A glycine is the most distinctive residue of this site on lysozyme. With no side chain in the way, it offers its backbone as a hydrogen-bonding partner, and the starting nanobody gathers several residues around it. The effects on binding described here are estimates from modeled structures, and none has been tested by experiment.

The target sequence is: MPPGELRMGDLGLDLIRHFEGFESEAYQDSVGVWTIGYGHTSNVRSGMVVTDGEAAQLLRGDVRDSAVAVQRRVEVPMLQQEFDALVSWTFNLGQGNLKASTLLKELNAGEHGKVPNEMRRWTRAGGEILDGLVRRRNSEANLWATGELKFDA

The starting nanobody is: QVQLQESGGGLVQAGGSLRLSCAASGTILSEFETGWYRQAPGKERELVASILGRHIRNYADSVKGRFTISRDNAKNTVYLQMNSLKPEDTAVYYCAVPRGPWGFYSGDYSYWGQGTQVTVSS

The two are predicted to dock like this:
């Protein structure tokens, strides 16, 4: 399917929700940023409360820019599961990293089979491997390859 | 053309605080990893703190609990809040987008600022 016809599906959103976690009441993160739901920060203030359904709606909005970036940057047909996995990856790491990645270069050369391993390479922040990123990349790579959600312990 | 401009360095007494700023043009910092690095005389350049994507942050062990990296997306600016400063924190501090050809980038996109001196007197 052409990337421009794809939209973020439920499996991709479920993957993000698993790793972002849910908070019904607004809290400040380690740098004082007001946060609620599944990592939502826009227009959040002390005392705000959301239901799971409201938090899911906020997440759909937060994902939109990453979904658009994937639609615009990928030049080859994709499966729905591949789109969902890459949007999750882009949402977590940033669309500039998508643009600059060997992952995107290989995908646009038609090398869909190389993408899971390219995803798994993105496990570092500040040069240090972070276990949470390892687990998240593995779930994204598995969704890409198999169409199934699998979460490591 | 990417440009990174650090500011906020200076001389401060031990126990004091400074806030460094890194303003960027020609790139959008929220779309990449941005980091603060430092180099003291006679030492290798080392990571101080990094911010990646939406929420991912990492800190060198020597600064955990004292330094905080943050980003203002509207101003395209990354900050380093440095509290409880020690003489050992004395260094030139660099803002960087350290994108190199290290296995997962399709080219060398690394950009570095000129550095700002931080001196902590005892």
């Amino acid at each position: 399917m052409p990337p421009g016809e794809l939209r973020m599906g439920d499996l991709g959103l479920d993957l993000i929700r698993h790793f972002e976690g849910f908070e019904s009441e607004a809290y400040q993160d380690s740098v004082g940023v007001w946060t609620i739901g599944y990592g939502h920060t826009s227009n959040v203030r002390s005392g705000m409360v959301v239901t799971d359904g409201e938090a899911a709606q906020l997440l759909r909005g937060d994902v939109r820019d990453s979904a658009v970036a994937v639609q615009r940057r990928v030049e080859v047909p994709m499966l729905q599961q591949e789109f969902d996995a890459l949007v999750s990856w882009t949402f977590n790491l940033g669309q500039g990293n998508l643009k600059a990645s060997t992952l995107l270069k290989e995908l646009n050369a038609g090398e869909h089979g190389k993408v899971p391993n390219e995803m798994r390479r993105w496990t570092r922040a500040g040069g240090e491997i972070l276990d949470g990123l390892v687990r998240r990349r593995n779930s994204e790579a598995n969704l890409w390859a198999t169409g199934e959600l699998k979460f490591d312990a | 053309q990417v440009q990174l401009q650090e500011s906020g360095g200076g001389l401060v007494q031990a126990g004091g605080s400074l806030r460094l700023s890194c303003a960027a043009s020609g790139t959008i910092l929220s779309e990449f990893e941005t980091g603060w690095y430092r180099q003291a005389p006679g030492k290798e350049r080392e990571l101080v703190a990094s911010i990646l994507g939406r929420h991912i942050r990492n800190y060198a062990d020597s600064v955990k609990g004292r330094f905080t990296i943050s980003r203002d997306n509207a101003k395209n600016t990354v900050y380093l809040q440095m509290n409880s400063l020690k003489p050992e924190d004395t260094a030139v501090y660099y803002c960087a987008v350290p994108r190199g050809p290290w296995g997962f980038y399709s080219g060398d996109y690394s950009y570095w600022g000129q550095g700002t001196q931080v001196t902590v007197s005892s």

Numbering runs sequentially along each chain and follows no antibody scheme. The glycine is the target's Gly126, held by the binder's Glu33, Leu47 and Ser50. Nearby, CDR1 meets the target's Gln95 to Asn97, CDR2 reaches Gly39 and Phe91, and CDR3 lies against Ala100, Arg121 and Trp122. Each candidate is built from, and compared with, the best design so far, called the current lead. At first this is the starting nanobody.

We begin with E31S. The binder's Glu31, in CDR1, rests against the target's Gln95 and makes backbone-to-backbone hydrogen bonds with Gly96 and Asn97. With this change, the target is predicted to find the nanobody a much looser partner. Serine keeps only the bond to Asn97, and new contacts with the target's Asn92 and Ala100 do not compensate. The longer side chain probably helps seat the loop.

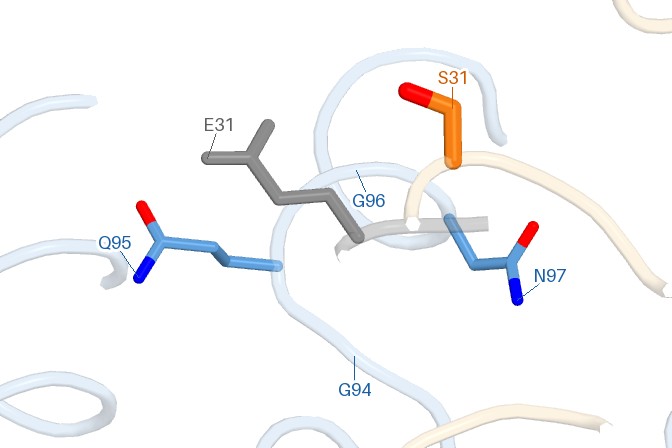
E31S beside the target's Gly94 to Asn97, with the old side chain gray, the new one orange and target residues blue. The close-ups each come from a single predicted structure, whose polar contacts are dashed; the text follows the consensus of the predictions, so the two can differ.

The next candidate is R54D. In CDR2, Arg54 hydrogen-bonds to the backbone of the target's Gly39 and lies against Phe91. Predicted affinity stands far below that of the current lead. The model finds no reliable placement, so there are no new contacts to read. Aspartate is short and cannot donate a side-chain hydrogen bond, and it may also be repelled by the target's nearby Asp62.

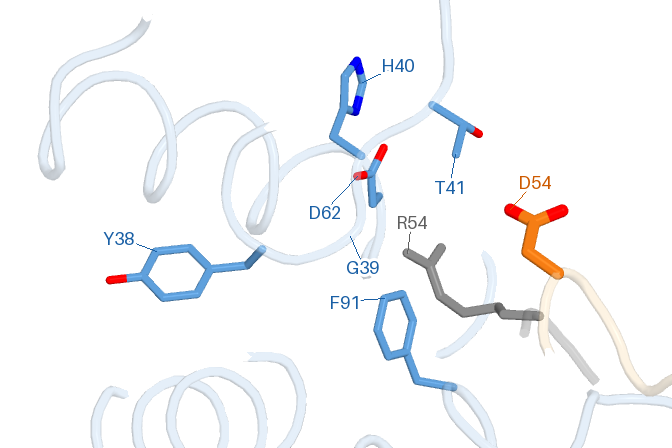
R54D laid onto the earlier pose, near the target's Gly39, Asp62 and Phe91.

E33L changes the CDR1 glutamate that touches the target's Ala125 and hydrogen-bonds to the Gly126 backbone. This candidate is expected to bind far more loosely, and its position on the target is uncertain. Leucine can offer a greasy surface but no hydrogen bond, which suggests that the polar contact matters.

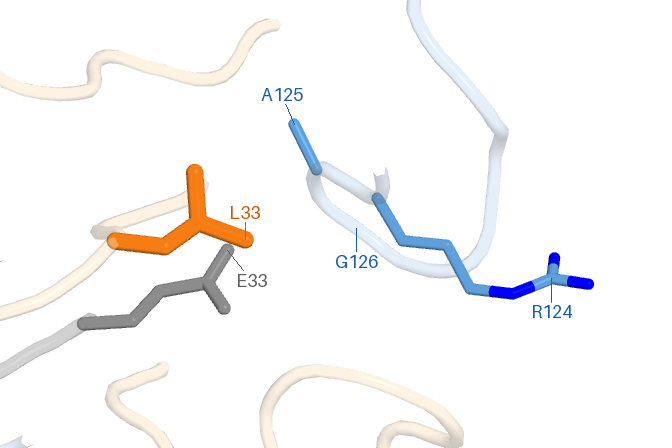
E33L beside the target's Arg124, Ala125 and Gly126.

F32S+G53T+F104L alters all three CDRs. Phe32 covers the target's Gly96, Gly53 grazes Asn92 to Gly94, and Phe104 leans on Arg121 and Trp122 while its backbone bonds to the target's Thr102. The target is predicted to find this a much looser partner. No dependable pose emerges. Removing two aromatic rings or crowding the glycine's place could be responsible, but we cannot separate the effects.

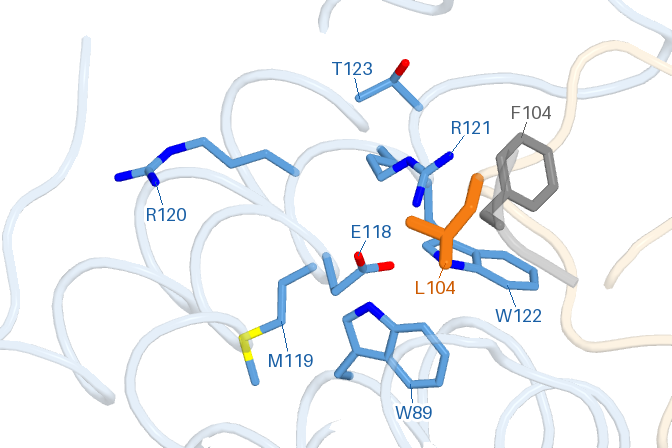
F104L laid onto the earlier pose, near the target's Arg121 and Trp122.

G53L+I56R+Y59H stays within CDR2. Gly53 skims the target, Ile56 sits on its Leu133, and Tyr59 has no lasting contact. Computed affinity falls far below the current lead's, with no trustworthy arrangement of the complex. Bulk at position 53 and a charge against a leucine are both plausible causes, though neither is tested alone.

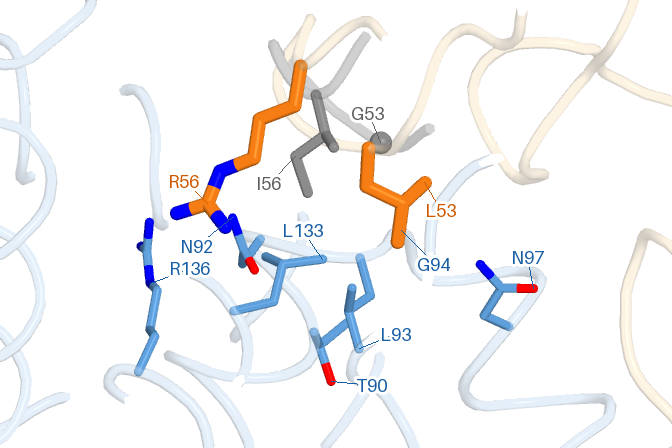
I56R and G53L laid onto the earlier pose, near the target's Asn92, Leu93 and Leu133.

P98A+Y105R moves to CDR3. Pro98 makes no steady contact, while Tyr105 hydrogen-bonds to the target's Asn97 and rests on Ala100 and Trp122. This candidate is predicted to bind about as tightly as the current lead, which stays in place. The pose shifts, with Ala98 brushing the target's Asn97 and Arg105 finding no regular partner. The binder loses contacts with Glu128 and Trp122 but gains others with Gly96, Asn97 and Arg121, and the exchanges may roughly cancel.

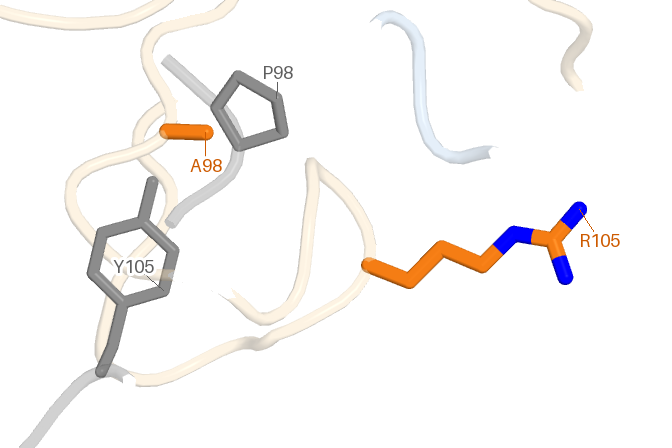
Y105R and P98A with the old binder laid onto the new pose, where no target residue is close enough to be drawn.

E31D+R54T+S106N changes Glu31 on the target's Gln95, Arg54 on its Gly39 and Phe91, and Ser106, which hydrogen-bonds to its Ala100 backbone. The target is expected to find this a far looser partner. The model cannot dock it with confidence. Shortening residues 31 and 54 fits the earlier losses, while the part played by Asn106 is unknown.

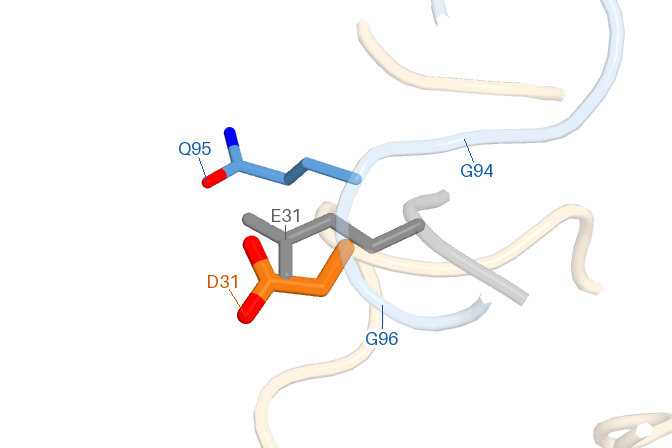
E31D beside the target's Gly94, Gln95 and Gly96.

E31Q+H55Y removes the charge from the residue on the target's Gln95 and replaces the CDR2 histidine that bonds to its Gly39 backbone. Predicted affinity stands well below the current lead's, and no pose is convincing. Glutamine preserves glutamate's length, so length alone at position 31 is no safeguard here. Either the charge matters or the larger ring at 55 fits poorly, and both may be true.

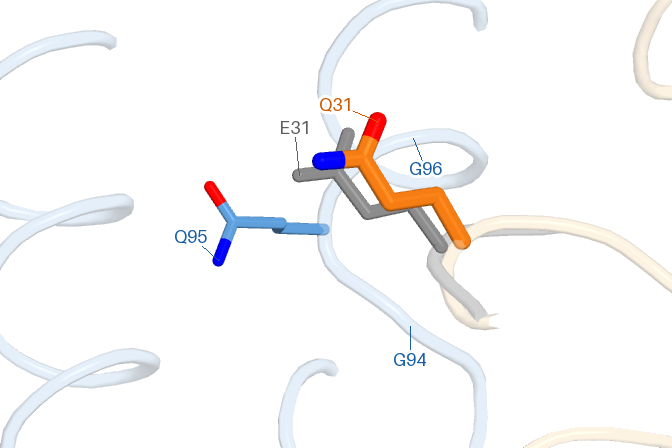
E31Q beside the target's Gly94, Gln95 and Gly96.

E33R reverses the charge of the glutamate that meets the target's Ala125 and Gly126. The candidate is modeled as binding much more loosely, without a settled placement. Arginine would bring positive charge near the target's Arg124. More tellingly, neither arginine nor leucine can accept a side-chain hydrogen bond, so that ability is probably what position 33 needs.

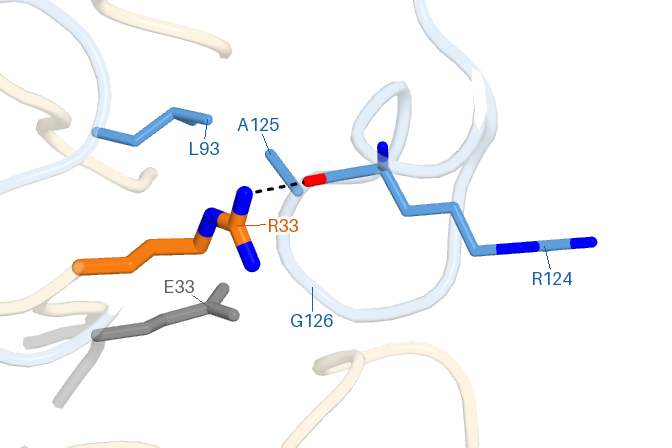
E33R near the target's Leu93 and Arg124 to Gly126.

R54L+I56V+S106A trims three side chains: Arg54 at the target's Gly39 and Phe91, Ile56 at Leu133, and Ser106 at Ala100. The target is predicted to find a far looser partner in this nanobody. Its pose is unresolved. Two hydrogen-bonding side chains disappear together and a hydrophobic one shrinks, so the loss cannot be assigned to any one of them.

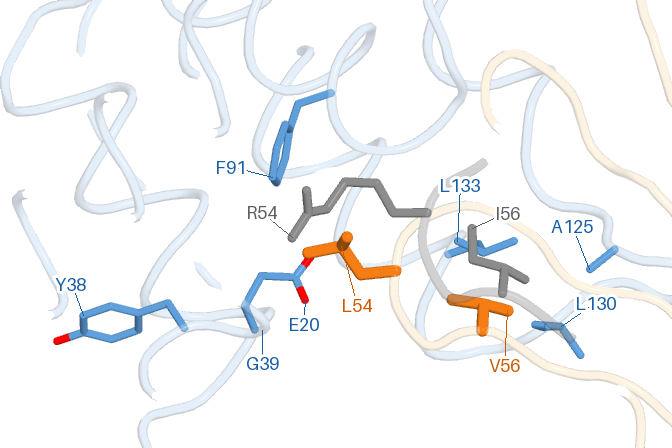
R54L and I56V near the target's Gly39, Phe91 and Leu133.

I56L+Y105I reshapes the residue on the target's Leu133 and replaces the tyrosine that touches Asn97, Ala100 and Trp122. Expected affinity is far below that of the current lead, and the binder has no well-defined position. An earlier candidate gives up Tyr105 at no net cost, so the trouble may lie in isoleucine's branched shape at 105 or in leucine at 56.

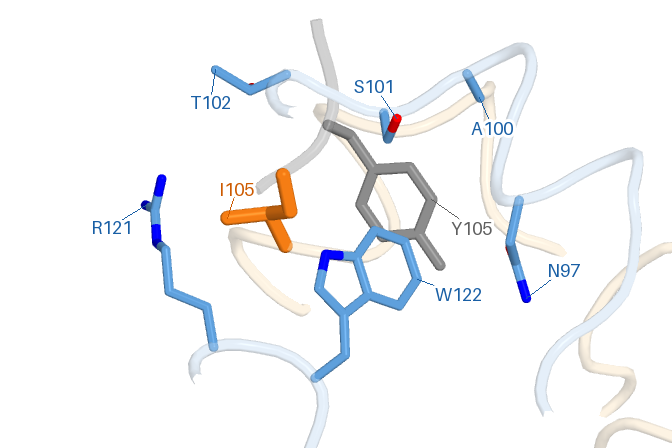
Y105I laid onto the earlier pose, near the target's Asn97, Ala100 and Trp122.

R54L now appears alone, replacing the arginine that reaches the target's Gly39 and Phe91. It is predicted to bind far more loosely, again with no reliable pose. Leucine suits an aromatic neighbor in principle, but like aspartate it lacks arginine's reach and hydrogen-bond donors. Hydrophobic contact alone appears insufficient.

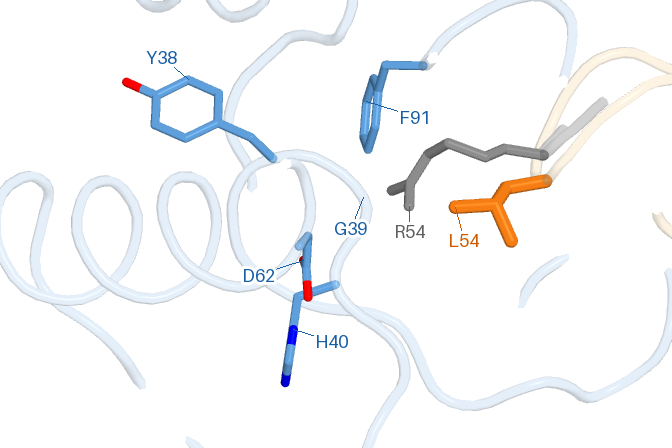
R54L near the target's Tyr38, Gly39 and Phe91.

Y105R+S110L replaces the tyrosine at the target's Asn97, Ala100 and Trp122, along with a CDR3 serine that has no steady contact. The target is predicted to find this a tighter partner, and it becomes the current lead. Arg105 sits near the target's Arg124, a like charge, while Leu110 makes no lasting contact. The binder's Ile56 gains a contact with Asn92, and its Phe104 leaves Trp122. These contacts do not explain the gain. An effect on CDR3's shape is possible, but neither change is isolated.

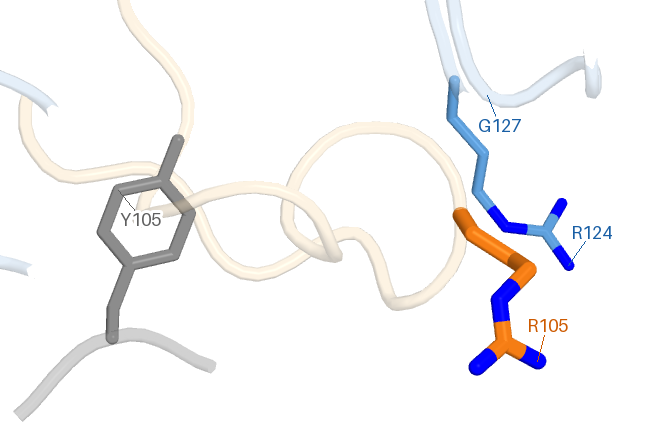
Y105R with the old binder laid onto the new pose, near the target's Arg124 and Gly127.

N58T changes a CDR2 asparagine that touches the target's Ala125 and hydrogen-bonds to both its backbone and Glu128. Computed affinity stands about level with the current lead's, so the change is not kept. Threonine gives up both bonds and nestles against Ala125 and Gly126. Elsewhere, contacts form with the target's Arg121 and Gly127, and the one with Asn92 goes. Close packing seems able to stand in for the hydrogen bonds.

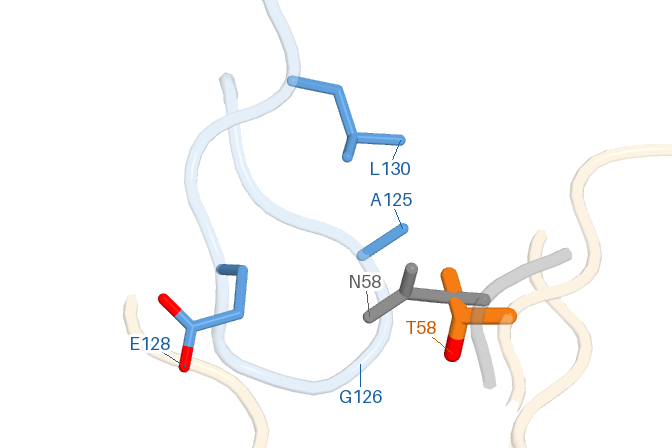
N58T beside the target's Ala125, Gly126 and Glu128.

N58T+P98A+Y109D combines that replacement of the asparagine at the target's Ala125 and Glu128 with changes to two CDR3 residues that have no steady contact in the current lead. The candidate is predicted to bind more tightly, and all three changes are carried forward. Thr58 again covers Ala125 and Gly126, Ala98 grazes the target's Asn97, and Asp109 has no regular partner. The binder's Phe32 gains Asn97, and its His55 trades a bond to Glu20 for contact with Gly39, while contacts with Asn92 are lost. Since N58T alone is neutral, the gain probably involves the CDR3 changes, perhaps through a resettling of the loops.

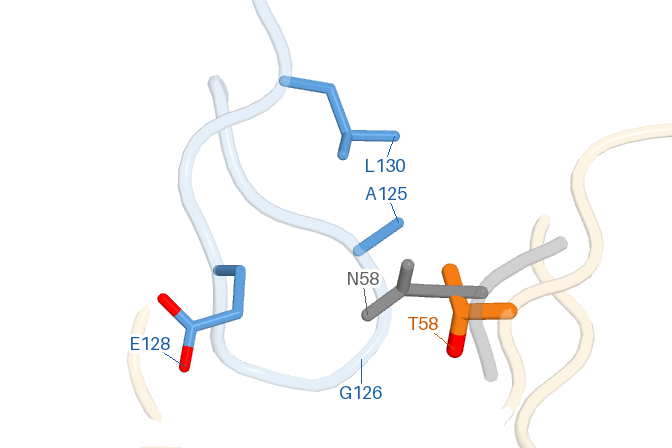
N58T, as part of the triple change, near the target's Ala125, Gly126 and Glu128.

W102D replaces a CDR3 tryptophan that, in the current lead, lies against the target's Arg124. The target is expected to find this a tighter partner, and it becomes the current lead. Asp102 forms a salt bridge with Arg124, with no other contact gained or lost. The likely reason is that this arginine is better served by an opposite charge than by a large ring.

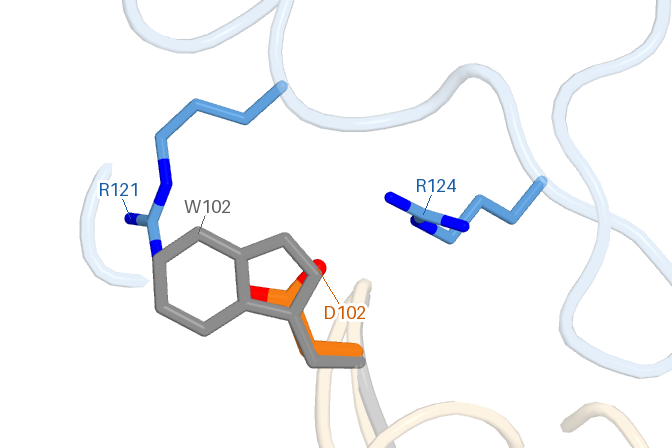
W102D near the target's Arg121 and Arg124.

E31I+L52I+F104L changes Glu31 at the target's Gln95 to Asn97, Leu52 on its Leu93, and Phe104, which now only brushes Gly126 and Gly127. Predicted affinity stands far below the current lead's, and no credible pose remains. Losing Glu31 fits the earlier pattern, although the other two changes may contribute.

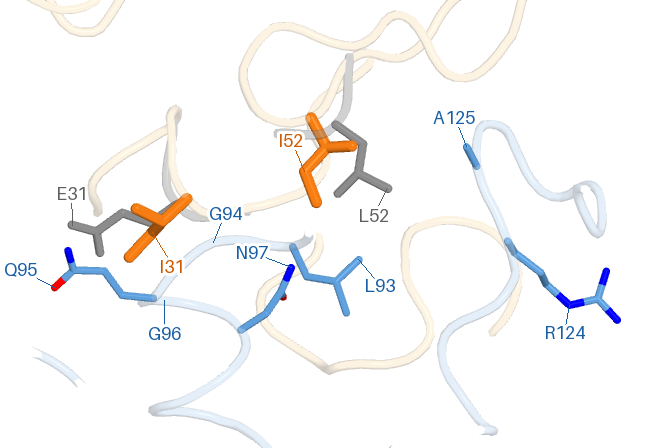
E31I and L52I laid onto the earlier pose, near the target's Leu93 to Asn97.

R54I+T58K alters two CDR2 contacts. Arg54 now makes a salt bridge with the target's Glu20, bonds to the Tyr38 and Gly39 backbones and touches Phe91, while Thr58 covers Ala125 and Gly126. This candidate is predicted to bind much more loosely and is set aside. Ile54 keeps only Phe91. Lys58 stays on Gly126 and gains a salt bridge with Glu128, and the binder's Tyr59 meets the target's Val31, but the bridges to the target's Asp29 and Arg124 disappear. Given the other results at position 54, losing the arginine is the likelier cause.

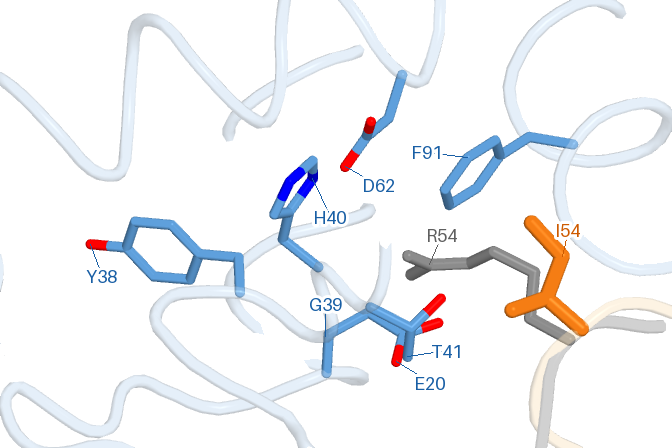
R54I near the target's Glu20, Tyr38, Gly39 and Phe91.

The best design overall carries N58T+P98A+W102D+Y105R+Y109D+S110L. It is predicted to bind far better than the starting nanobody, with a confidently modeled interface.

Its sequence is: QVQLQESGGGLVQAGGSLRLSCAASGTILSEFETGWYRQAPGKERELVASILGRHIRTYADSVKGRFTISRDNAKNTVYLQMNSLKPEDTAVYYCAVARGPDGFRSGDDLYWGQGTQVTVSS

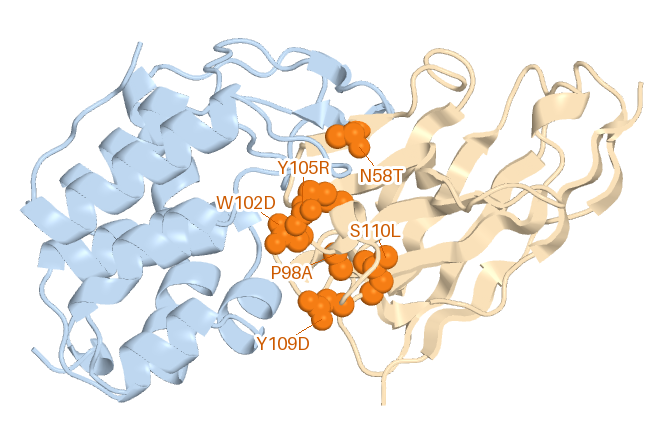
The final complex, with the target pale blue, the binder pale orange and the side chains that differ from the start as orange spheres.

For this target, the predictions favor a binder with three polar anchors. Position 54 needs arginine's long, positive, hydrogen-donating side chain for the target's Glu20, Tyr38 and Gly39. Position 33 needs an acceptor, glutamate, for the Gly126 backbone, and position 31 does best with glutamate against Gln95 to Asn97. They also favor an acidic residue at 102 facing the target's Arg124. The binder's Phe32, Leu52, His55 and Arg57 complete the modeled interface, although none is tested alone.

There is more freedom at position 58, where asparagine and threonine both serve, and in CDR3 at 98, 105, 109 and 110, whose changes help in combination. The predictions argue against shortening the anchors, reversing their charge or making them hydrophobic, and more tentatively against adding bulk at Gly53.